The target is a PAAR motif-containing protein from Collimonas, or possibly one domain of it. The site combines strand residues (Gly39, Ser49 to Met52, Ala54, Ile74 and Leu76) with loop residues (Ile38, Lys55 to Pro59, Cys77 to Pro80, Pro82, Ala102 and Ile104).

Target sequence: MVMRNWLCEPDKPETGGYILPNPAITVTVGNNIRAALIGSKAYCEACKSIGMIAKAGSPRRMNFMGEIALDHDILLCKCPKPPRMIATSTSTHQYDDMAQGAGIAPSATAAVSTLLTSAGSASPP

Starting nanobody (VHH): QVQLVETGGGLVQPGGSLKLSCAASGSLLSFYALGWYRQAPGKQRELVATMLDDRNIHSEDSVKGRFTISRDNAKNTVYLQMNSLKPEDTAVYYCNAIREGLPLDFYWGQGTQVTVSS

Co-folded model of the target and the binder:
Amino acid sequence: MVMRNWLCEPDKPETGGYILPNPAITVTVGNNIRAALIGSKAYCEACKSIGMIAKAGSPRRMNFMGEIALDHDILLCKCPKPPRMIATSTSTHQYDDMAQGAGIAPSATAAVSTLLTSAGSASPP
Amino acid sequence: QVQLVETGGGLVQPGGSLKLSCAASGSLLSFYALGWYRQAPGKQRELVATMLDDRNIHSEDSVKGRFTISRDNAKNTVYLQMNSLKPEDTAVYYCNAIREGLPLDFYWGQGTQVTVSS
């Protein structure tokens, strides 16, 4: 079981940038922070383009007014390799996509850190 | 094994149109995202257009309003309709698909050349 935090509007791509606010979204986490959805737009600082948030891992998602994006989903921007979205706004709103970490392996930099802190696993079971 | 095969490239005059096709060897419904990328000489490959489903479609700013990505699930084919072509659109165009499962994998076609010149 790998729990993935909900992605929220204050969260950012690993490459820097921001998620474009969408006031039409009424699904929130604590402190009225809006959740981000699959299909939400985000700006990538590395390639200086707006992209679209897409699933990584399993397609299985919570669906309220759209599917909730999760930590380590990808941003389809101009970058040759899509950056990962990094969820830091909530630790209490999580979802198990049932993929057990498949398809969400850390970036090369994060993978080095993970290997130093986690014996044989990129994320806790 | 997924194979993607692009067709429809060619030489076209500025202002002209082309429709690129990408035939997949398996069901398009097995992919999270479908897309078109392009690579001009001396440049990095860059995203042109992508779709997650019929309601979640995105195009890069320089082609917005001119290029349209679509699909035909019955034919397992992805399309890129290219209108109002400009010389700066000259590139090799690659079909892309992104699959769920083990490591996030990108599947690429061989590319088709689009040349826009008078």

Both chains are numbered sequentially, rather than by an antibody scheme. All structures are computed, and every binding outcome is a prediction from a modelled interface, not a measurement. Each mutant is made from, and compared with, the current lead, the best design up to that point.

## Mutant 1: His58Trp

When introduced into the starting binder, His58Trp in CDR2 is predicted to improve binding greatly. Histidine hydrogen-bonds to the backbone of target Ile50 and lies against Ile50, Gly51 and Met52. Tryptophan preserves these interactions and also reaches target Cys77, probably because its larger ring covers more surface while still offering an NH donor. This mutant becomes the current lead.

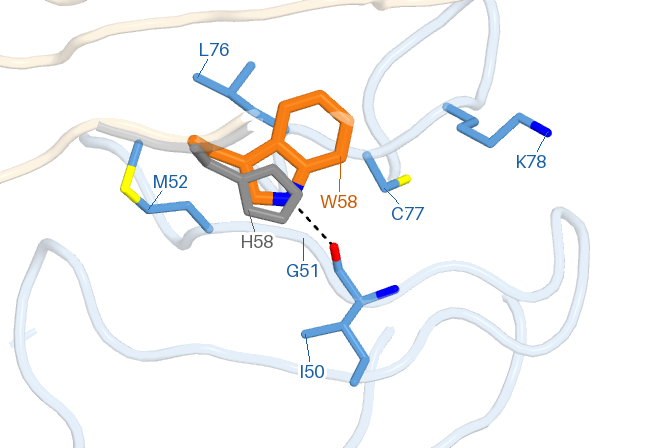
His58Trp near target Ile50, Gly51, Met52 and Cys77, with the old binder laid onto the new pose, the old side chain gray, the new one orange and target residues blue. The close-ups each come from a single predicted structure, whose polar contacts are dashed; the description keeps to bonds found in a majority of the models.

## Mutant 2: Phe106Tyr

Judged against the current lead, Phe106Tyr in CDR3 confers much weaker predicted binding. Phenylalanine rests on target Pro82, whereas tyrosine only grazes Pro82 and Ala122. The added hydroxyl may be hard to accommodate in this nonpolar contact, displacing the ring. Phe106 is retained.

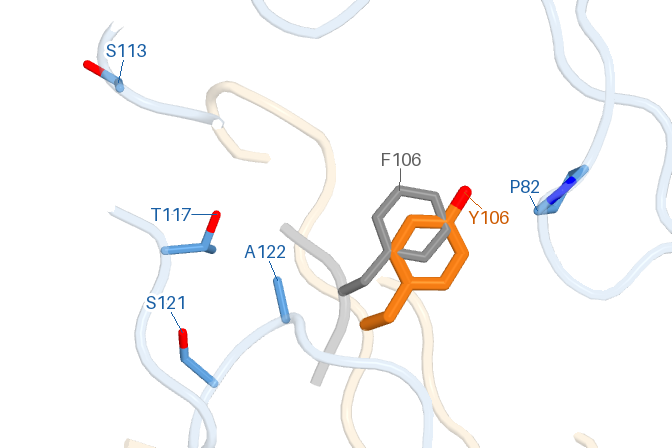
Phe106Tyr with target Pro82 and Ala122.

## Mutant 3: Leu102Ile

Leu102Ile in CDR3 is expected to leave binding essentially as is. Leucine touches target Ala102, while isoleucine finds no consistent partner and the neighbouring binder Pro103 gains contact with target Gly103. The exchanged contacts may be minor or may offset each other. The current lead is unchanged.

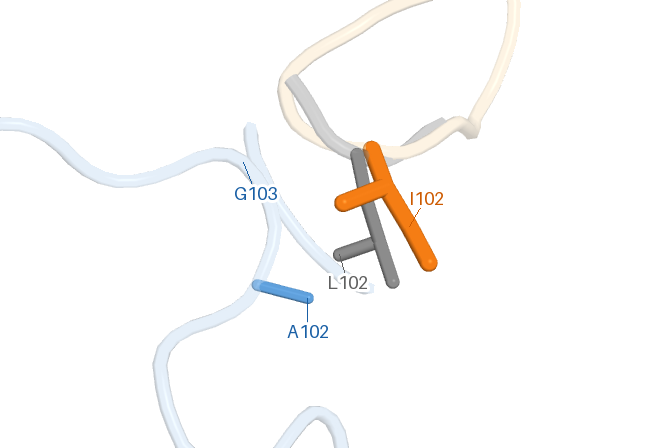
Leu102Ile beside target Ala102 and Gly103.

## Mutant 4: Tyr32Val

Once Tyr32Val is introduced in CDR1, the nanobody becomes a far weaker binder by prediction. Tyrosine lies against target Lys55, Ala56 and Pro59 and hydrogen-bonds to the Gly57 backbone. Valine, short and without a hydroxyl, makes no lasting contact. The pose shifts and binder Glu100 meets target Pro59, apparently without making up the loss. Tyr32 stays.

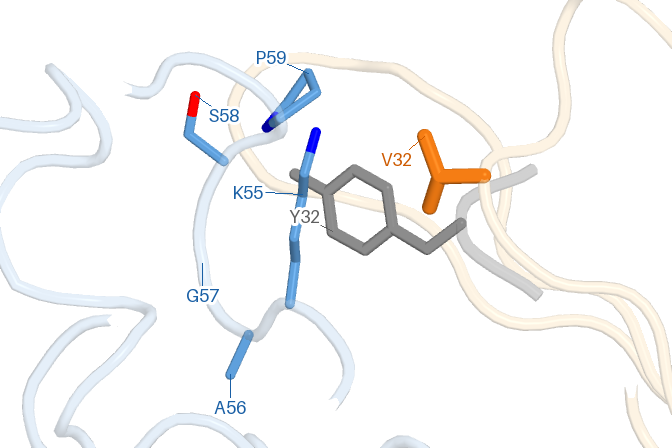
Tyr32Val and the target loop from Lys55 to Pro59.

## Mutant 5: Ala33Trp

Placed in the current lead, Ala33Trp in CDR1 is predicted to impair binding severely. Alanine makes only glancing contact with target Leu76, and the tryptophan mutant cannot be placed reliably on the target. A light contact need not mean spare room, and the indole is plausibly too bulky here. Ala33 is kept.

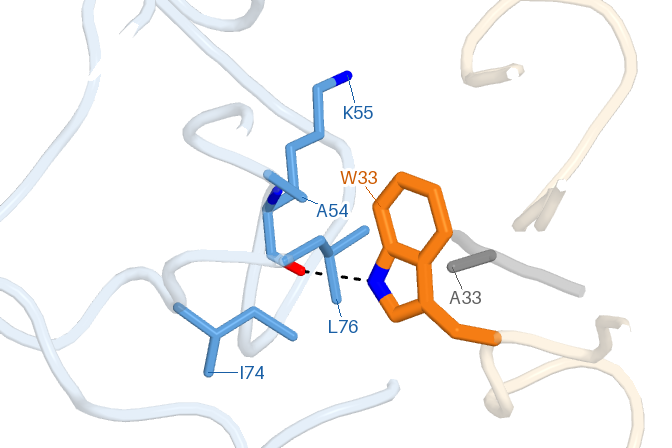
Ala33Trp near target Ala54, Lys55, Ile74 and Leu76.

## Mutant 6: Leu104Ile

Relative to the current lead, Leu104Ile in CDR3 confers sharply diminished binding in the model. Leucine sits against target Ala56 and Ile74, but its isomer yields no dependable complex. Since the two are similarly hydrophobic, shape is the likelier cause: isoleucine branches next to the backbone and may crowd or distort the loop. The substitution is dropped.

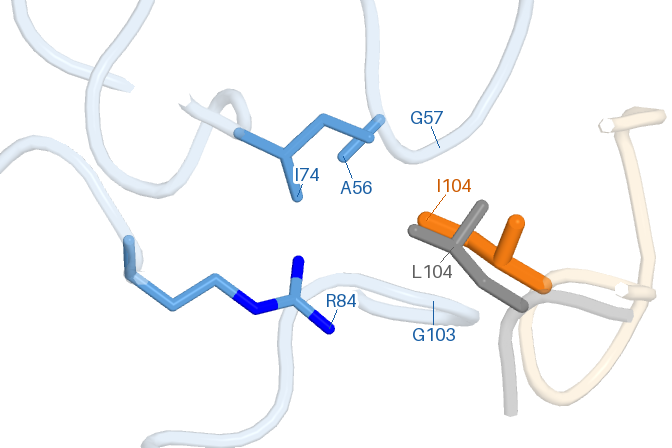
Leu104Ile with target Ala56, Gly57, Ile74 and Arg84.

## Mutant 7: Leu52Ile + Pro103Leu

Leu52Ile + Pro103Leu is expected to weaken binding greatly. In the current lead, Leu52 of CDR2 covers target Met52 and Ala54, and Pro103 of CDR3 touches target Ser107. The mutant's binding mode is uncertain. Altered branching at 52 or loss of proline's backbone restraint could be responsible, but the effects cannot be separated. Neither is adopted.

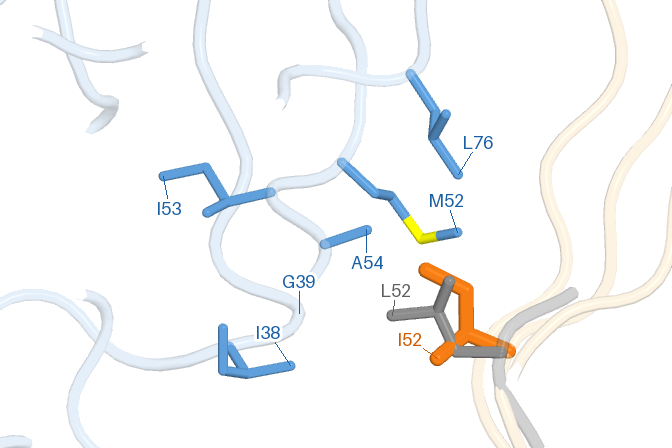
Leu52Ile near target Met52, Ala54 and Leu76.

## Mutant 8: Leu102Asn + Leu104Ile

With Leu102Asn + Leu104Ile introduced, the nanobody is predicted to become a much weaker binder. The original leucines contact target Ala102 and the Ala56/Ile74 patch, respectively, and no trustworthy pose emerges without them. Leu104Ile alone has a similar effect, so little can be concluded about asparagine beyond its failure to compensate. Both leucines remain.

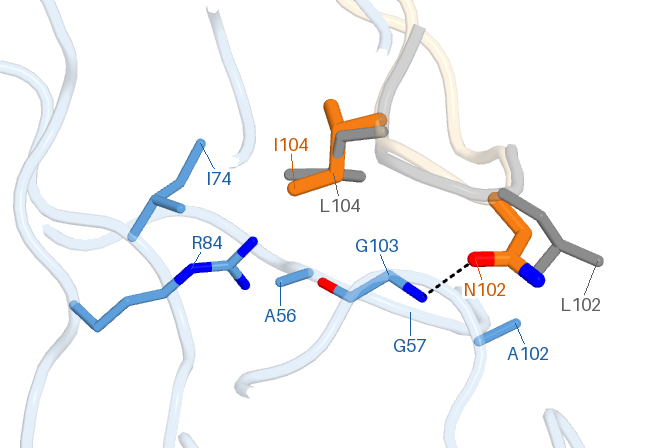
Leu102Asn + Leu104Ile with target Ala56, Ile74, Ala102 and Gly103.

## Mutant 9: Glu100Phe + Leu102Tyr

When introduced into CDR3, Glu100Phe + Leu102Tyr improves predicted binding. Glutamate contacts only target Gly57, whereas phenylalanine spreads across Lys55, Gly57, Ser58 and Pro59. Tyrosine at 102 keeps leucine's contact with target Ala102.

The pose also shifts. Binder Tyr32 leaves target Pro59, gains Ala54 and moves its backbone hydrogen bond from Gly57 to Lys55, while framework Arg45 forms a hydrogen bond to the backbone of target Pro80. A flat ring plausibly suits the exposed backbone and proline of the Lys55 to Pro59 loop, although this mutant does not isolate either substitution. Both are carried forward in the current lead.

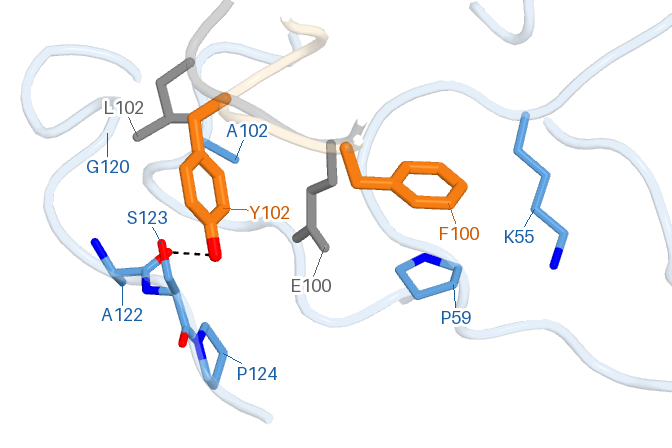
Glu100Phe + Leu102Tyr with target Lys55, Pro59 and Ala102.

## Mutant 10: Thr50Ile + Leu52Phe

Compared with the current lead, Thr50Ile + Leu52Phe in CDR2 confers greatly reduced predicted binding. Thr50 normally meets target Leu76, and Leu52 meets Met52 and Ala54. No well-defined complex is obtained for the mutant. Enlarging both residues may overfill a closely fitted region, though either could be the cause. The pair is discarded.

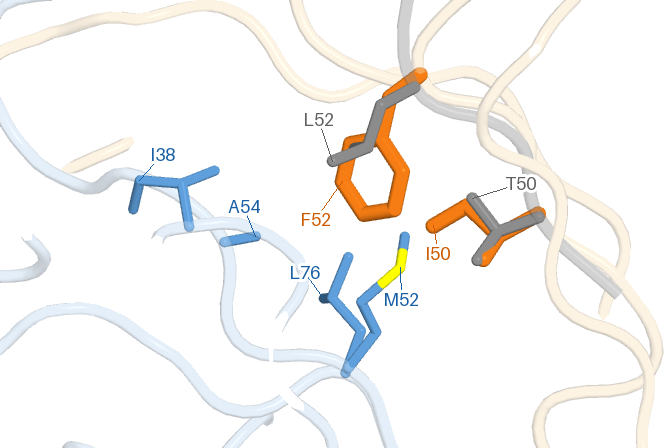
Thr50Ile + Leu52Phe facing target Ile38, Met52, Ala54 and Leu76.

## Mutant 11: Ile57Thr + Leu104Glu

Ile57Thr + Leu104Glu is expected to leave binding about the same. Either residue at CDR2 position 57 merely brushes target Met52. Glutamate at 104 keeps the Ala56 contact and loses Ile74, but hydrogen-bonds to the target Gly57 backbone and forms a salt bridge with Arg84. Binder Gly101 also gains a main-chain hydrogen bond with target Gly57, and binder Trp108 reaches Ala122 and Ser123.

These gains seem to balance the lost hydrophobic packing. Like leucine, and unlike isoleucine, glutamate is unbranched at its beta carbon, which may explain why it is tolerated. The current lead stands.

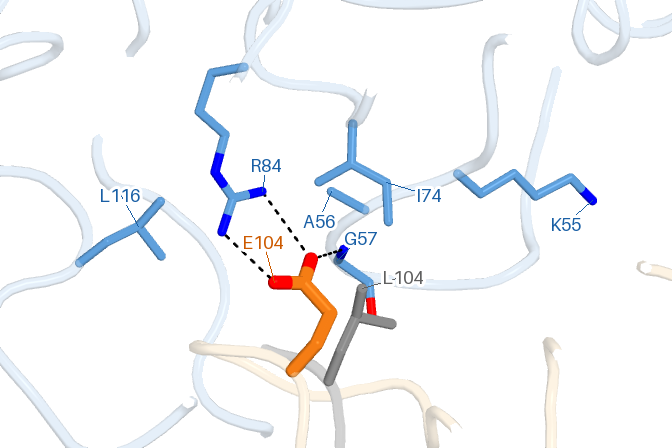
Leu104Glu with target Ala56, Gly57, Ile74 and Arg84.

## Mutant 12: Tyr102Val

Once Tyr102Val is introduced, the nanobody is predicted to bind neither more tightly nor more weakly. Tyrosine touches target Ala102, and valine makes no persistent contact. The ring thus appears dispensable, which suggests that Phe100 supplies most of the gain in mutant 9. Tyr102 stays in the current lead.

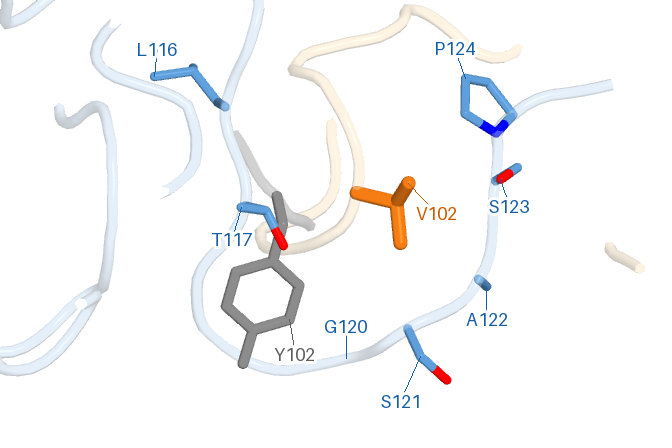
Tyr102Val near target Leu116, Thr117 and Gly120 to Pro124.

## Mutant 13: Asn56Val + Phe100Lys

When made in the current lead, Asn56Val + Phe100Lys strongly impairs modelled binding. Asn56 in CDR2 only skims target Gly39 and Met52, while Phe100 covers Lys55 and Gly57 to Pro59. The mutant's placement is unreliable. Losing the ring and putting a positive charge near target Lys55 could explain this, but valine may also contribute. Neither substitution is kept.

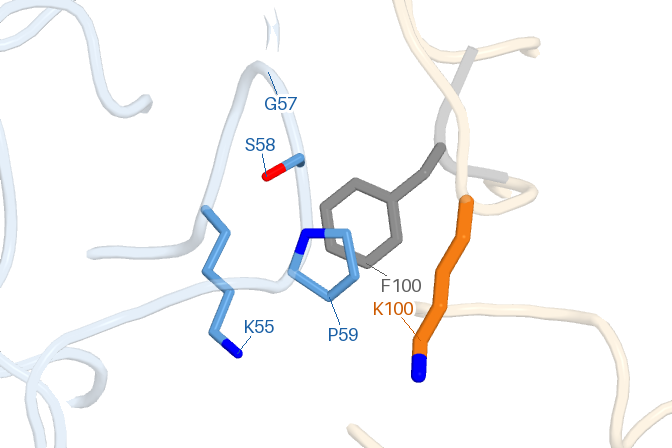
Phe100Lys with target Lys55, Gly57, Ser58 and Pro59, the mutant laid onto the earlier design's pose.

## Mutant 14: Asn56Ile + Phe100Ser

Judged against the current lead, Asn56Ile + Phe100Ser confers far poorer predicted binding. The same light contacts at 56 and broad contacts at 100 are at stake, and again no convincing pose results. Serine is probably too small to cover the target loop. However, both this mutant and the previous one put a beta-branched residue at 56, which could itself disturb CDR2. The current lead is retained.

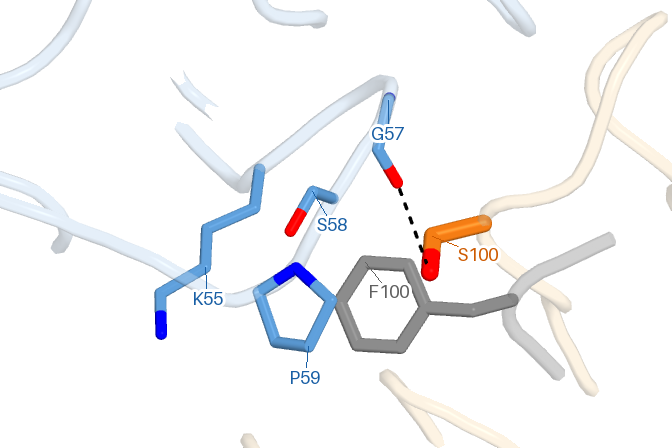
Asn56Ile + Phe100Ser, showing position 100 beside target Lys55, Gly57, Ser58 and Pro59.

## Mutant 15: Ile57Thr

Ile57Thr alone is expected to leave binding much as it is. Isoleucine and threonine both have only marginal contact with target Met52, so the added polarity seems to matter little. This supports reading Leu104Glu in mutant 11 as roughly neutral too. Ile57 remains.

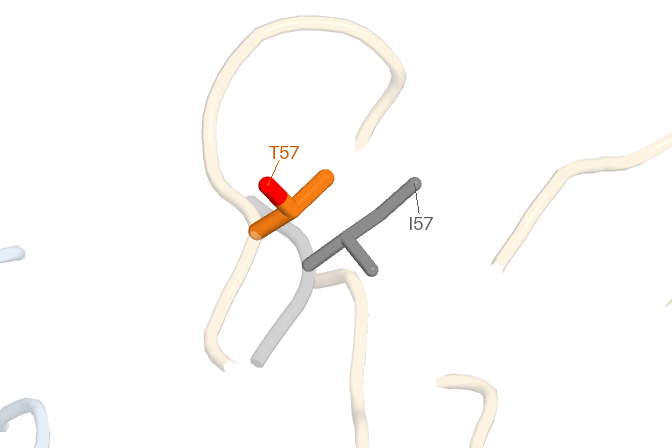
Ile57Thr, with no target residue close enough to be drawn.

## Mutant 16: Trp58Pro + Phe100Glu

After Trp58Pro + Phe100Glu is introduced, the nanobody becomes a far weaker binder in the prediction, with no securely modelled pose. Proline can reproduce neither tryptophan's hydrogen bond to target Ile50 nor its coverage of Gly51, Met52 and Cys77, and may disrupt the binder's strand. Glutamate removes the ring lying on Lys55 and Gly57 to Pro59. Because earlier designs dock with Glu100, proline is the likelier cause of the lost pose. Neither is adopted.

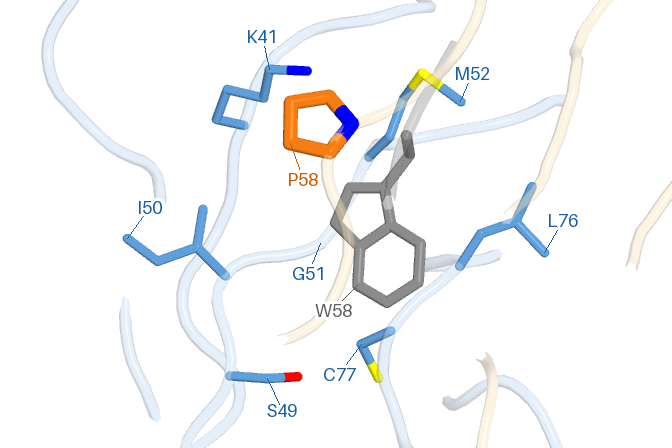
Trp58Pro near target Ile50, Gly51, Met52 and Cys77, the mutant laid onto the earlier design's pose.

## Final design and target preferences

The best design overall is mutant 9, carrying His58Trp + Glu100Phe + Leu102Tyr. It is predicted to bind far better than the starting nanobody, and its interface is modelled with confidence.

Final sequence: QVQLVETGGGLVQPGGSLKLSCAASGSLLSFYALGWYRQAPGKQRELVATMLDDRNIWSEDSVKGRFTISRDNAKNTVYLQMNSLKPEDTAVYYCNAIRFGYPLDFYWGQGTQVTVSS

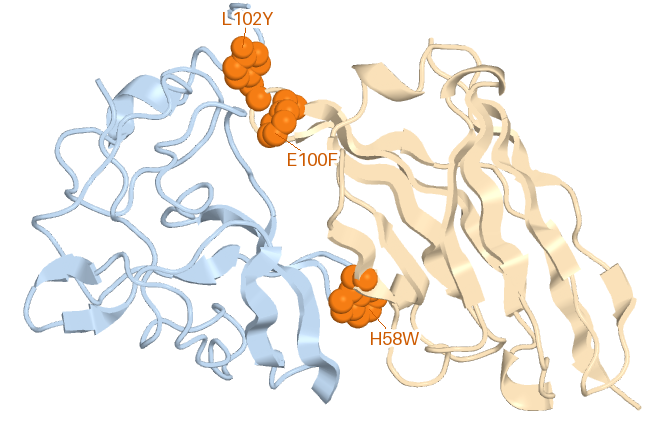
The whole final complex, with the target pale blue, the binder pale orange and the side chains that differ from the start as orange spheres.

The predictions favor aromatic residues at several binder positions: tryptophan at 58 to cover target Gly51, Met52 and Cys77 while hydrogen-bonding to Ile50; tyrosine at 32 and probably phenylalanine at 100 along the stretch from Ala54 to Pro59; and phenylalanine at 106 against Pro82. Position 104 suits leucine against target Ala56 and Ile74, or glutamate paired with Arg84. Positions 57 and 102 tolerate some variation.

The binder framework also contributes, although no mutant tests it. Glu46 and Glu60 form salt bridges with target Lys78, Leu47 lies along Leu76 to Lys78, and Tyr37, Gln44 and Arg45 engage Pro80.

The predictions disfavor valine at 32, tryptophan at 33, isoleucine at 104 and tyrosine at 106. Less certainly, since these changes occur only in pairs, they argue against proline at 58, lysine or serine at 100 with a beta-branched residue at 56, and replacing Thr50 or Leu52. Overall they favor broad ring contacts and backbone hydrogen bonds, with a fit close enough that even a conservative substitution can be costly.